Student: How does a binder grip a site where a greasy patch of tryptophan, leucine and valine lies beside a charged aspartate and arginine? That is the problem posed by the DUF4902 domain-containing protein from Herbaspirillum huttiense.

The target sequence is: MTTPHFDRHISVWMEKLDSSIWLECDGMTRCLSMLLTRLAVPHQVLIGQLTLRGAESPLHWWIQLADGRLIDLRARMWLGHSREVPHGLFSPTPHMLYRATNTLVVEIDPWLFQVLSGQSMEEFF

The starting design, a 78-residue minibinder, is: VRNLLAGLAFQGFSEEEVRRIMREAAAEVGASDDDDDEELFEALRENPEAAARFVRRVRLSASGLVELVDRVERALRQ

Structure prediction before any mutation:
Amino acid sequence: MTTPHFDRHISVWMEKLDSSIWLECDGMTRCLSMLLTRLAVPHQVLIGQLTLRGAESPLHWWIQLADGRLIDLRARMWLGHSREVPHGLFSPTPHMLYRATNTLVVEIDPWLFQVLSGQSMEEFF
Amino acid sequence: VRNLLAGLAFQGFSEEEVRRIMREAAAEVGASDDDDDEELFEALRENPEAAARFVRRVRLSASGLVELVDRVERALRQ
Repeated sequence: MTTPHFDRHISVWMEKLDSSIWLECDGMTRCLSMLLTRLAVPHQVLIGQLTLRGAESPLHWWIQLADGRLIDLRARMWLGHSREVPHGLFSPTPHMLYRATNTLVVEIDPWLFQVLSGQSMEEFF
Repeated sequence: VRNLLAGLAFQGFSEEEVRRIMREAAAEVGASDDDDDEELFEALRENPEAAARFVRRVRLSASGLVELVDRVERALRQ
């Protein structure tokens, strides 16, 4: 169960990271996972594929929260920039077929966070 | 030596471009402009802003960067 304060906090993180145009799905997901881990927020890093209206992504990365919501800021890099392609923090619908084939644990690494995002991890707290 | 950055040839850079990129990275972090991969790597570990510019110039993915760092650190321990 999440609160409005949590959702606003995540929204700020997403805005800051989304501006890093160099971040693709794997780097974005790693950075988000480090932030969530720093706050001890339960989540999974998932790797697999997203299918939407018959179009399937190549290997794709996203976050799943304990409440079942997903965080995905880079689905549109594969499936196009349309309102139908999810972006942000959301509850998946049956039309968004996220299939995970792997997971991994991302360790907090402030150097790596800054290299990937161009922003210091400390600026997010 | 020809270890770490030989992989960058797979990014489509010529040998001249690789050498130029390495010299510019070394100059940016105050490392020797010799071919000392160890000195350059350690300087980039201490300067994330310079490392970010290097990674973007060579178009290295996040997962590729993680793998590269792991390989270099293992090589430096032998």

Tutor: It has to cover the greasy patch while leaving the charged groups with polar partners or water. Here, the binder's third, fourth and fifth helices gather around a target helix bearing Trp111, Leu112, Val115 and Leu116, and the beginning of the fifth meets the target's Asp26 and Arg30. The structures and binding effects we discuss are all computed, not measured.

Student: What happens with A52K and S61N together?

Tutor: The mutant is far less likely to bind, by the model, and has no reliable placement on the target. The binder's Ala52, in the fourth helix, rests against target Val115, while its loop residue Ser61 has no steady contact. A long, charged lysine may fit poorly against valine, but either swap could be responsible.

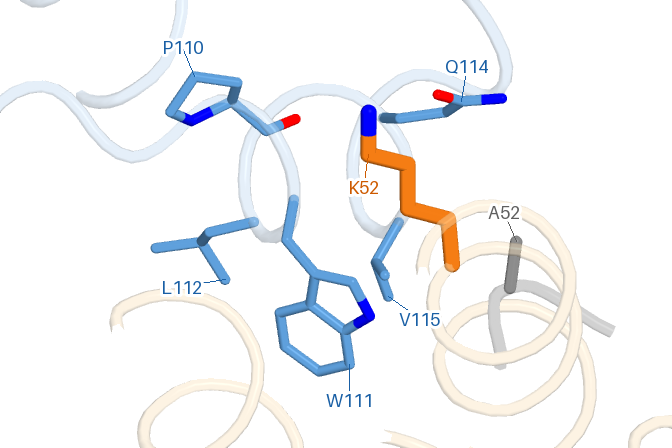
A52K is overlaid on the earlier pose, with the old side chain gray, the new one orange and target residues, including Trp111, Gln114 and Val115, blue. Dashes in these pictures mark polar contacts in a single prediction; the text counts only contacts that most of the models share.

Student: And V69A on its own?

Tutor: Predicted affinity is much lower. Val69, in the binder's fifth helix, lies against target Trp111, and with alanine there no convincing complex emerges. The swap removes just two methyl groups, which suggests that this position needs enough nonpolar bulk to reach the tryptophan ring.

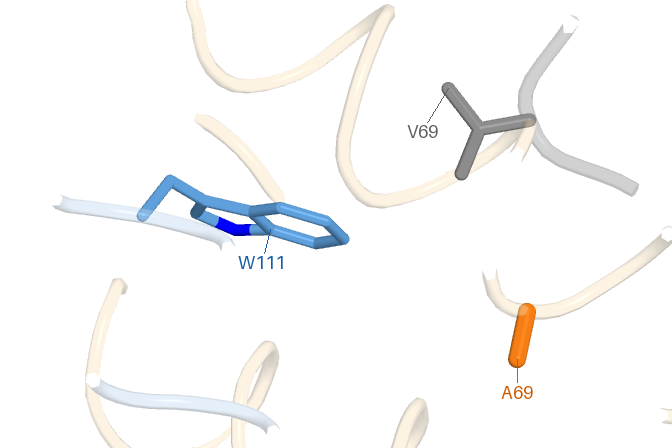
V69A is overlaid on the earlier pose beside target Trp111.

Student: What about N3H with S63T?

Tutor: That is a predicted gain, and this mutant becomes the working design, the baseline for further swaps. Ser63, in the binder's fifth helix, hydrogen-bonds to target Asp26 through both backbone and side chain. Threonine keeps those bonds and adds one to target Arg30, perhaps because its branched side chain holds the hydroxyl in a useful orientation. Position 3, in the first helix, has no steady target contact before or after. S63T is therefore the likelier cause, though the pairing leaves that unproven.

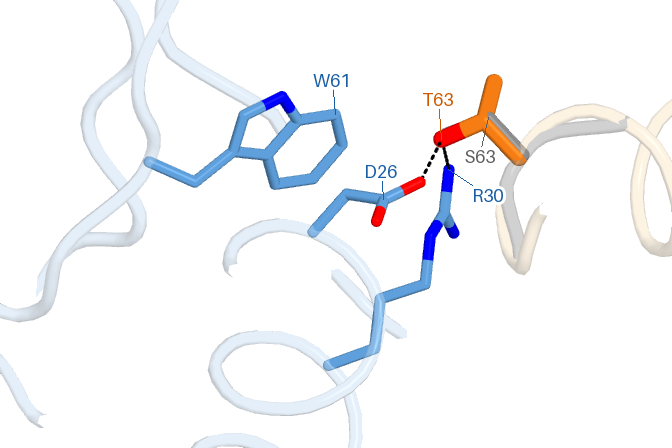
S63T is shown with target Asp26, Arg30 and Trp61.

Student: How do E49V and L65Q fare?

Tutor: They bring a large predicted loss, with no dependable bound arrangement. The binder's Leu65, in the fifth helix, nestles against target Leu112 and Val115, neighbors that would offer glutamine's polar amide little in return for shedding water. Glu49, in the binder's fourth helix, only grazes target Gln114, but its replacement may contribute too.

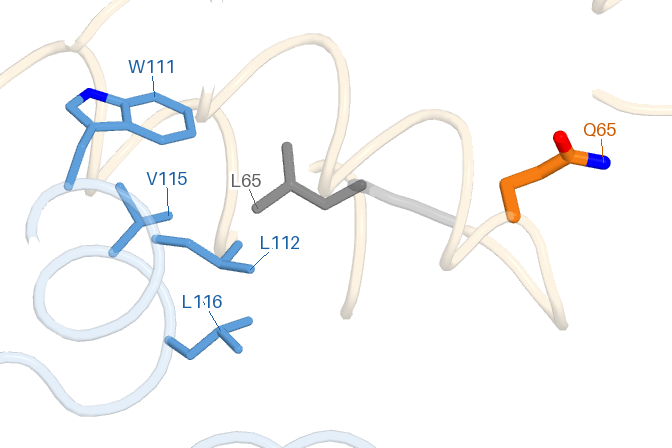
L65Q is superimposed on the earlier pose near target Trp111, Leu112, Val115 and Leu116.

Student: Suppose the swaps are A51I and S61Y.

Tutor: The mutant is predicted to bind much more weakly, and its position on the target becomes uncertain. Ala51, in the binder's fourth helix, sits against target Trp111 and Val115, where isoleucine may not have room. The binder's Ser61 just brushes target Asp26 in the working design, and tyrosine adds considerable bulk there as well.

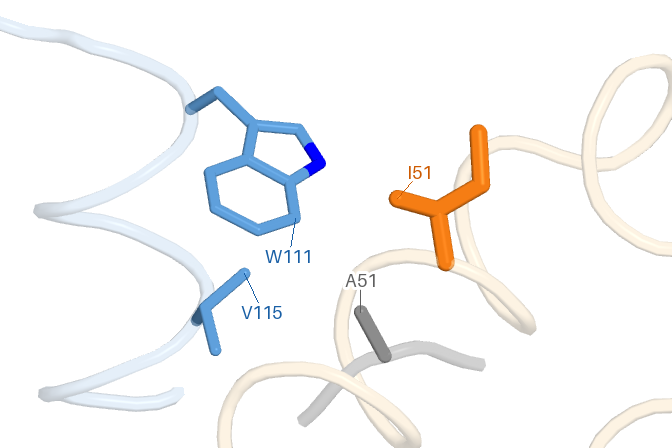
A51I is laid onto the earlier pose beside target Trp111 and Val115.

Student: What does S61L do alone?

Tutor: It is computed to be strongly unfavorable. Although the binder's Ser61 hardly meets target Asp26, leucine leaves no credible complex. So light a contact doesn't explain the result; the loop may need a small residue to keep its shape. That would also fit the asparagine and tyrosine mutants, so their losses cannot simply be pinned on the swaps at positions 52 and 51.

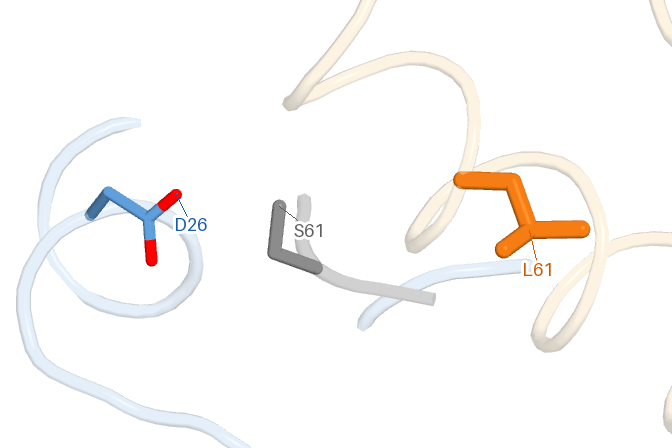
S61L is overlaid on the earlier pose near target Asp26.

Student: How about R45K and R56Y?

Tutor: Predicted affinity falls sharply, and the model cannot settle on a binding mode. Arg45, in the binder's third helix, lies against target Trp111 and makes a backbone hydrogen bond to it. Arg56, in the fourth, leans on target Trp22. Arginine's flat, charged tip suits aromatic rings. Lysine keeps the charge without the shape, and tyrosine is flat but neutral, so either could be a poor substitute.

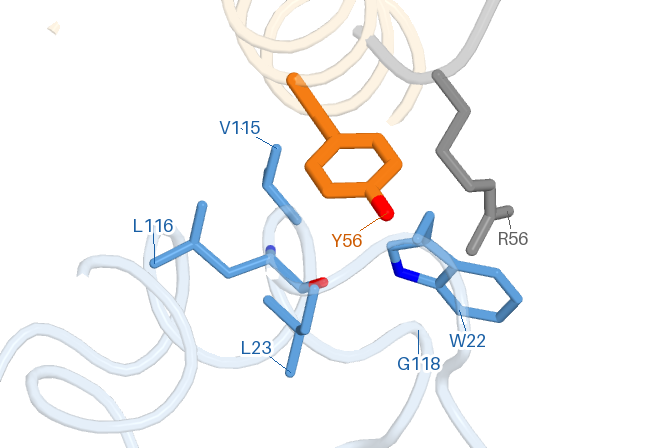
R56Y is placed on the earlier pose near target residues including Trp22, Leu23 and Val115.

Student: And R45F combined with A62S?

Tutor: This mutant is also far less likely to bind, by the model, with no trustworthy placement. Phenylalanine may not reproduce the way the binder's Arg45 meets target Trp111. Ala62, in the binder's fifth helix, tucks against target Asp26 and Leu116, where an added hydroxyl could be crowded or lack a partner. The two effects can't be separated.

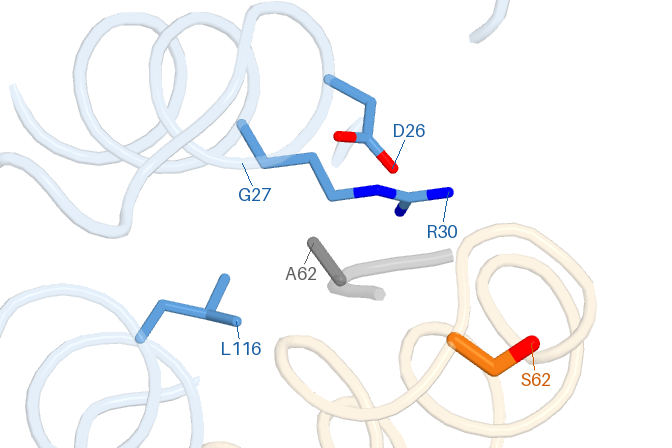
A62S is overlaid on the earlier pose with target Asp26, Gly27, Arg30 and Leu116.

Student: What comes of A52Q and L65G?

Tutor: A large predicted loss, without a well-defined complex. Both original binder residues touch target Val115. Glutamine puts a longer, polar group in alanine's place, while glycine removes the leucine side chain that also covers target Leu112 and tends to loosen a helix. Either could undo the nonpolar fit.

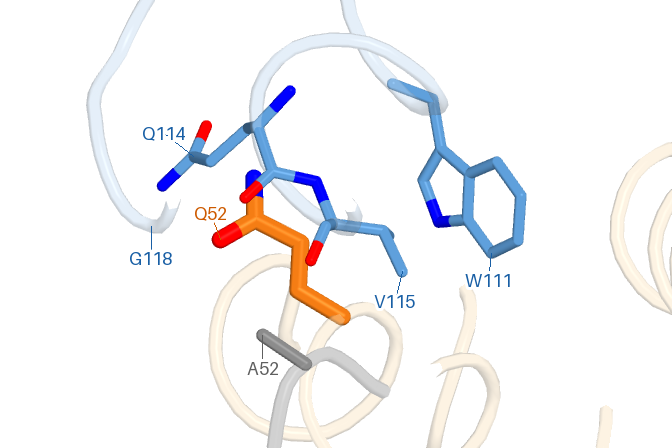
A52Q is superimposed on the earlier pose near target Trp111, Gln114, Val115 and Gly118.

Student: What if R56K accompanies L65H?

Tutor: Binding is predicted to be much weaker, and no reliable arrangement appears. Histidine is more polar and rigid than leucine, so it plausibly suits target Leu112 and Val115 less well, while lysine may alter the contact with target Trp22. All three replacements of the binder's Leu65 point the same way, though each comes with a second swap.

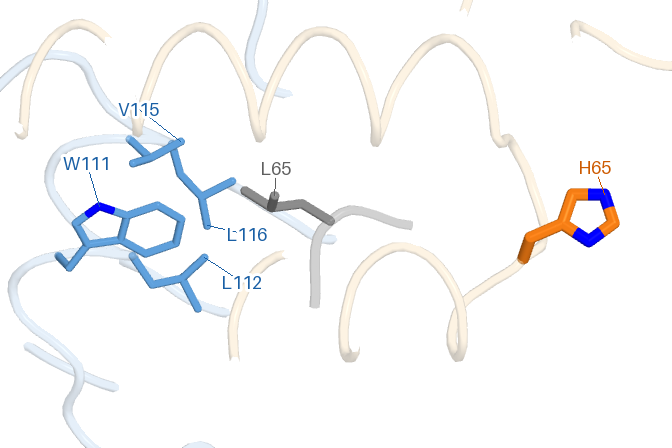
L65H is laid onto the earlier pose among target Trp111, Leu112, Val115 and Leu116.

Student: Where do R56M and T63R lead?

Tutor: To far lower predicted affinity, with the binder's placement unresolved. Its Thr63 hydrogen-bonds to target Asp26 and Arg30. Arginine might seem a good match for the aspartate, but it is much longer than threonine and brings positive charge near Arg30. Methionine meanwhile removes the charge beside target Trp22, which could also matter.

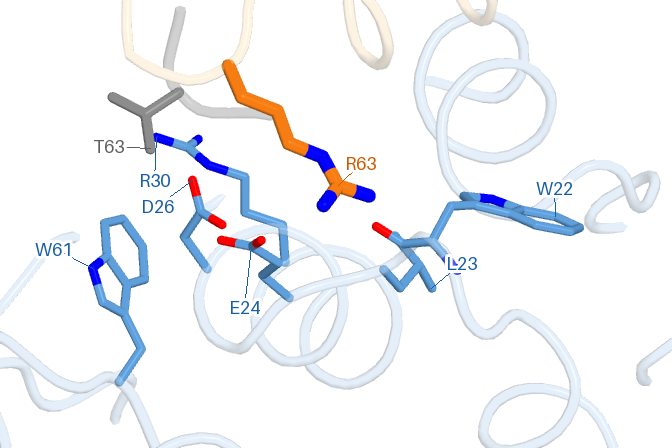
T63R is overlaid on the earlier pose near target residues including Asp26, Arg30 and Trp61.

Student: What does A31L do?

Tutor: This mutant is predicted to bind more tightly, so A31L joins N3H and S63T in the working design. Position 31 lies in a binder loop, and neither alanine nor leucine has a steady target contact there. Elsewhere, the binder's Leu65 gains a contact with target Trp111. The larger side chain may adjust how the helices sit together, but that is an inference.

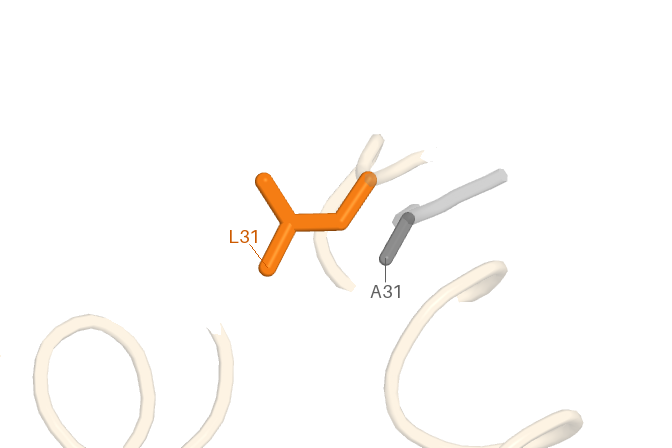
A31L is shown with no target residue close enough to draw.

Student: And the pair E38V and A75R?

Tutor: It is computed to be highly unfavorable. These positions, in the binder's third and fifth helices, have no steady target contact before or after. The binder's Arg45 gains a salt bridge to target Asp109, while its Leu65 loses touch with target Trp111. Both swaps make the binder more positive and might shift its helices, but the contacts don't readily explain so large a loss.

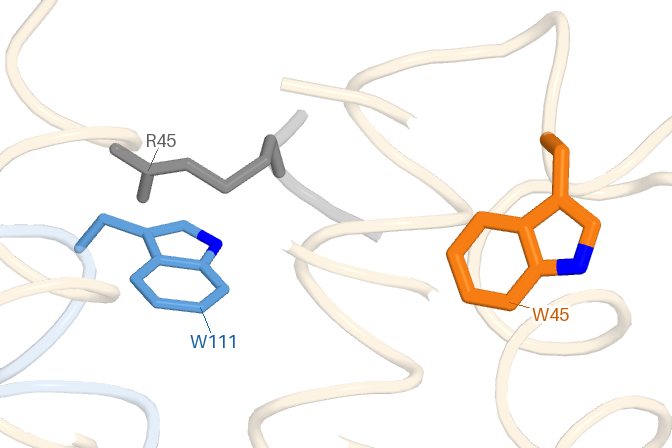
E38V appears with no target residue near enough to include.

Student: How do R45W and R56L turn out?

Tutor: The model makes binding far less likely and finds no convincing fit. The binder gives up the arginines that lie against target Trp111 and Trp22, and hydrophobic replacements apparently do not suffice. Neither arginine is changed alone, so their separate importance stays uncertain.

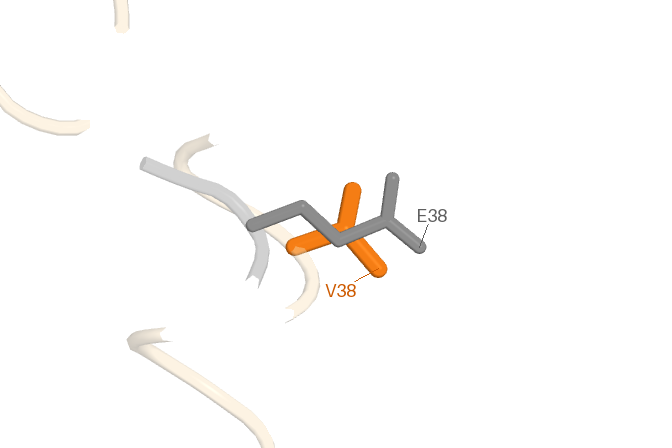
R45W is superimposed on the earlier pose beside target Trp111.

Student: What is the effect of E46I?

Tutor: Predicted affinity drops steeply. Glu46, in the binder's third helix, only skims target Trp111, and isoleucine has no steady contact. Its neighbors change too: Leu44 loses its backbone hydrogen bond to that tryptophan, and Arg45 no longer rests against it. Isoleucine branches close to the backbone and may disturb this stretch of helix.

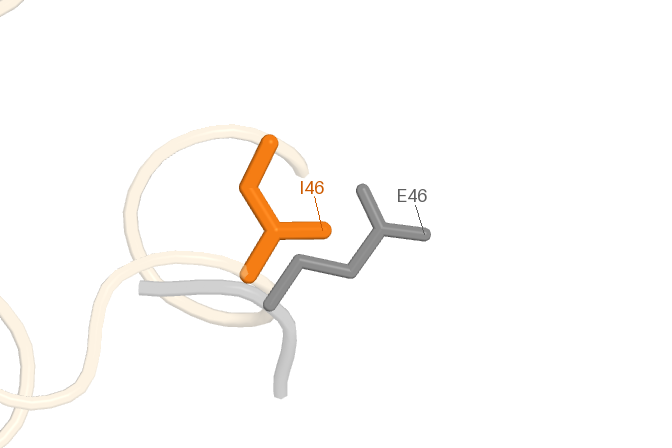
E46I is shown with no target residue within drawing range.

Student: And E49H?

Tutor: That is a predicted loss, though a less severe one. Histidine forms a hydrogen bond to target Gln114, which the binder's Glu49 scarcely reaches, and the salt bridge from binder Arg45 to target Asp109 appears again. However, the binder's Leu65 loses its contact with target Trp111. New polar bonds must compete with water, and they may not repay the lost nonpolar contact.

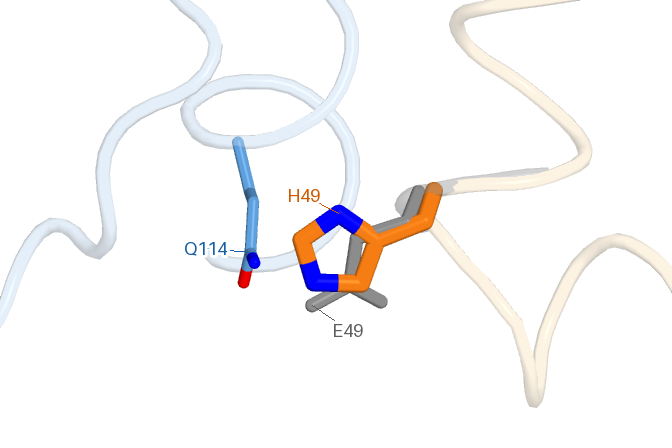
E49H is shown beside target Gln114.

Student: What happens with V55I?

Tutor: The mutant is predicted to bind more weakly. Position 55, in the binder's fourth helix, touches target Val115 with either side chain, but binder Leu65 again parts from target Trp111. One extra carbon may be enough to nudge these closely fitted helices out of position.

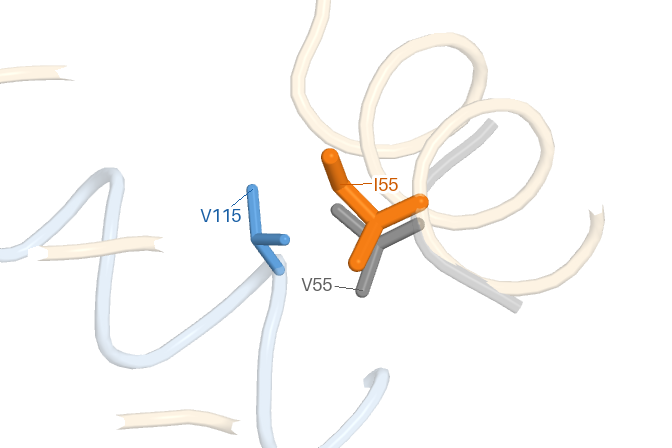
V55I is shown next to target Val115.

Student: How does E49I compare?

Tutor: It is far less likely to bind than the working design, by the model. The faint contact between binder position 49 and target Gln114 disappears, and the binder's Val55 comes away from target Val115. Glutamate may support the fourth helix through its charge or its greater tendency to form helices. That would fit the results with histidine and with valine, although valine comes in a pair.

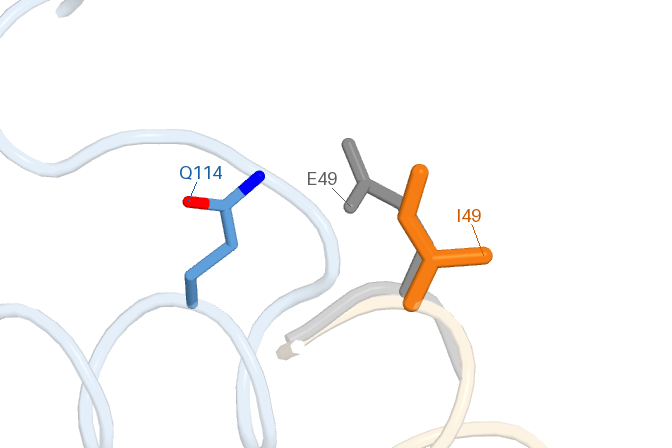
E49I is shown with target Gln114.

Student: Which design comes out best overall?

Tutor: The one carrying N3H, A31L and S63T. Its predicted affinity is far higher than that of the starting design, and its interface is modeled with confidence.

Its sequence is: VRHLLAGLAFQGFSEEEVRRIMREAAAEVGLSDDDDDEELFEALRENPEAAARFVRRVRLSATGLVELVDRVERALRQ

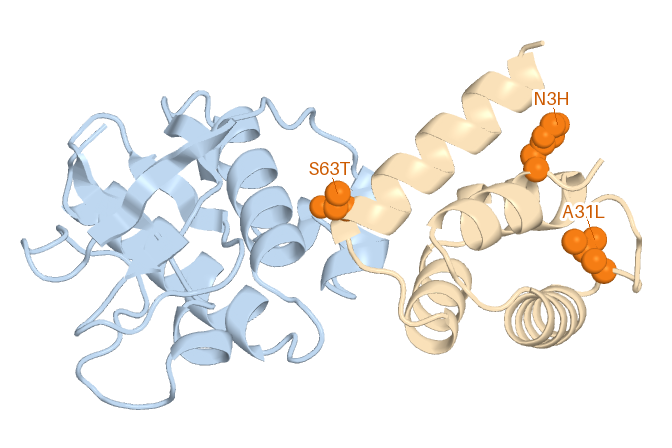
The whole final complex is shown with the target pale blue, the binder pale orange and the side chains that differ from the start as orange spheres.

Student: So what does this target want from a binder?

Tutor: The predictions favor a closely fitted nonpolar surface over the target's Trp111, Leu112 and Val115. On the binder, that means compact Pro48, Ala51 and Ala52, valines at 55 and 69, and a Leu65 that reaches all three target residues. Around that core, they favor backbone hydrogen bonds from binder Leu44 and Arg45 to target Trp111, and keeping arginines 45 and 56 against the target's tryptophans. At the polar edge, the binder's Thr63 offers a short hydroxyl side chain to target Asp26 and Arg30, flanked by binder Ala62 and Val66.

Single swaps argue against shrinking the binder's Val69, enlarging Val55, putting bulk at Ser61, or replacing Glu46 or Glu49 with isoleucine. Paired swaps warn, less firmly, against polar residues or glycine at 65 and larger residues at 51, 52, 62 and 63. Positions with little or no target contact can matter in either direction, as Leu31 and Ser61 show, and the predictions favor preserving the fit around the target's Trp111 and Val115 over adding a polar bond at its expense.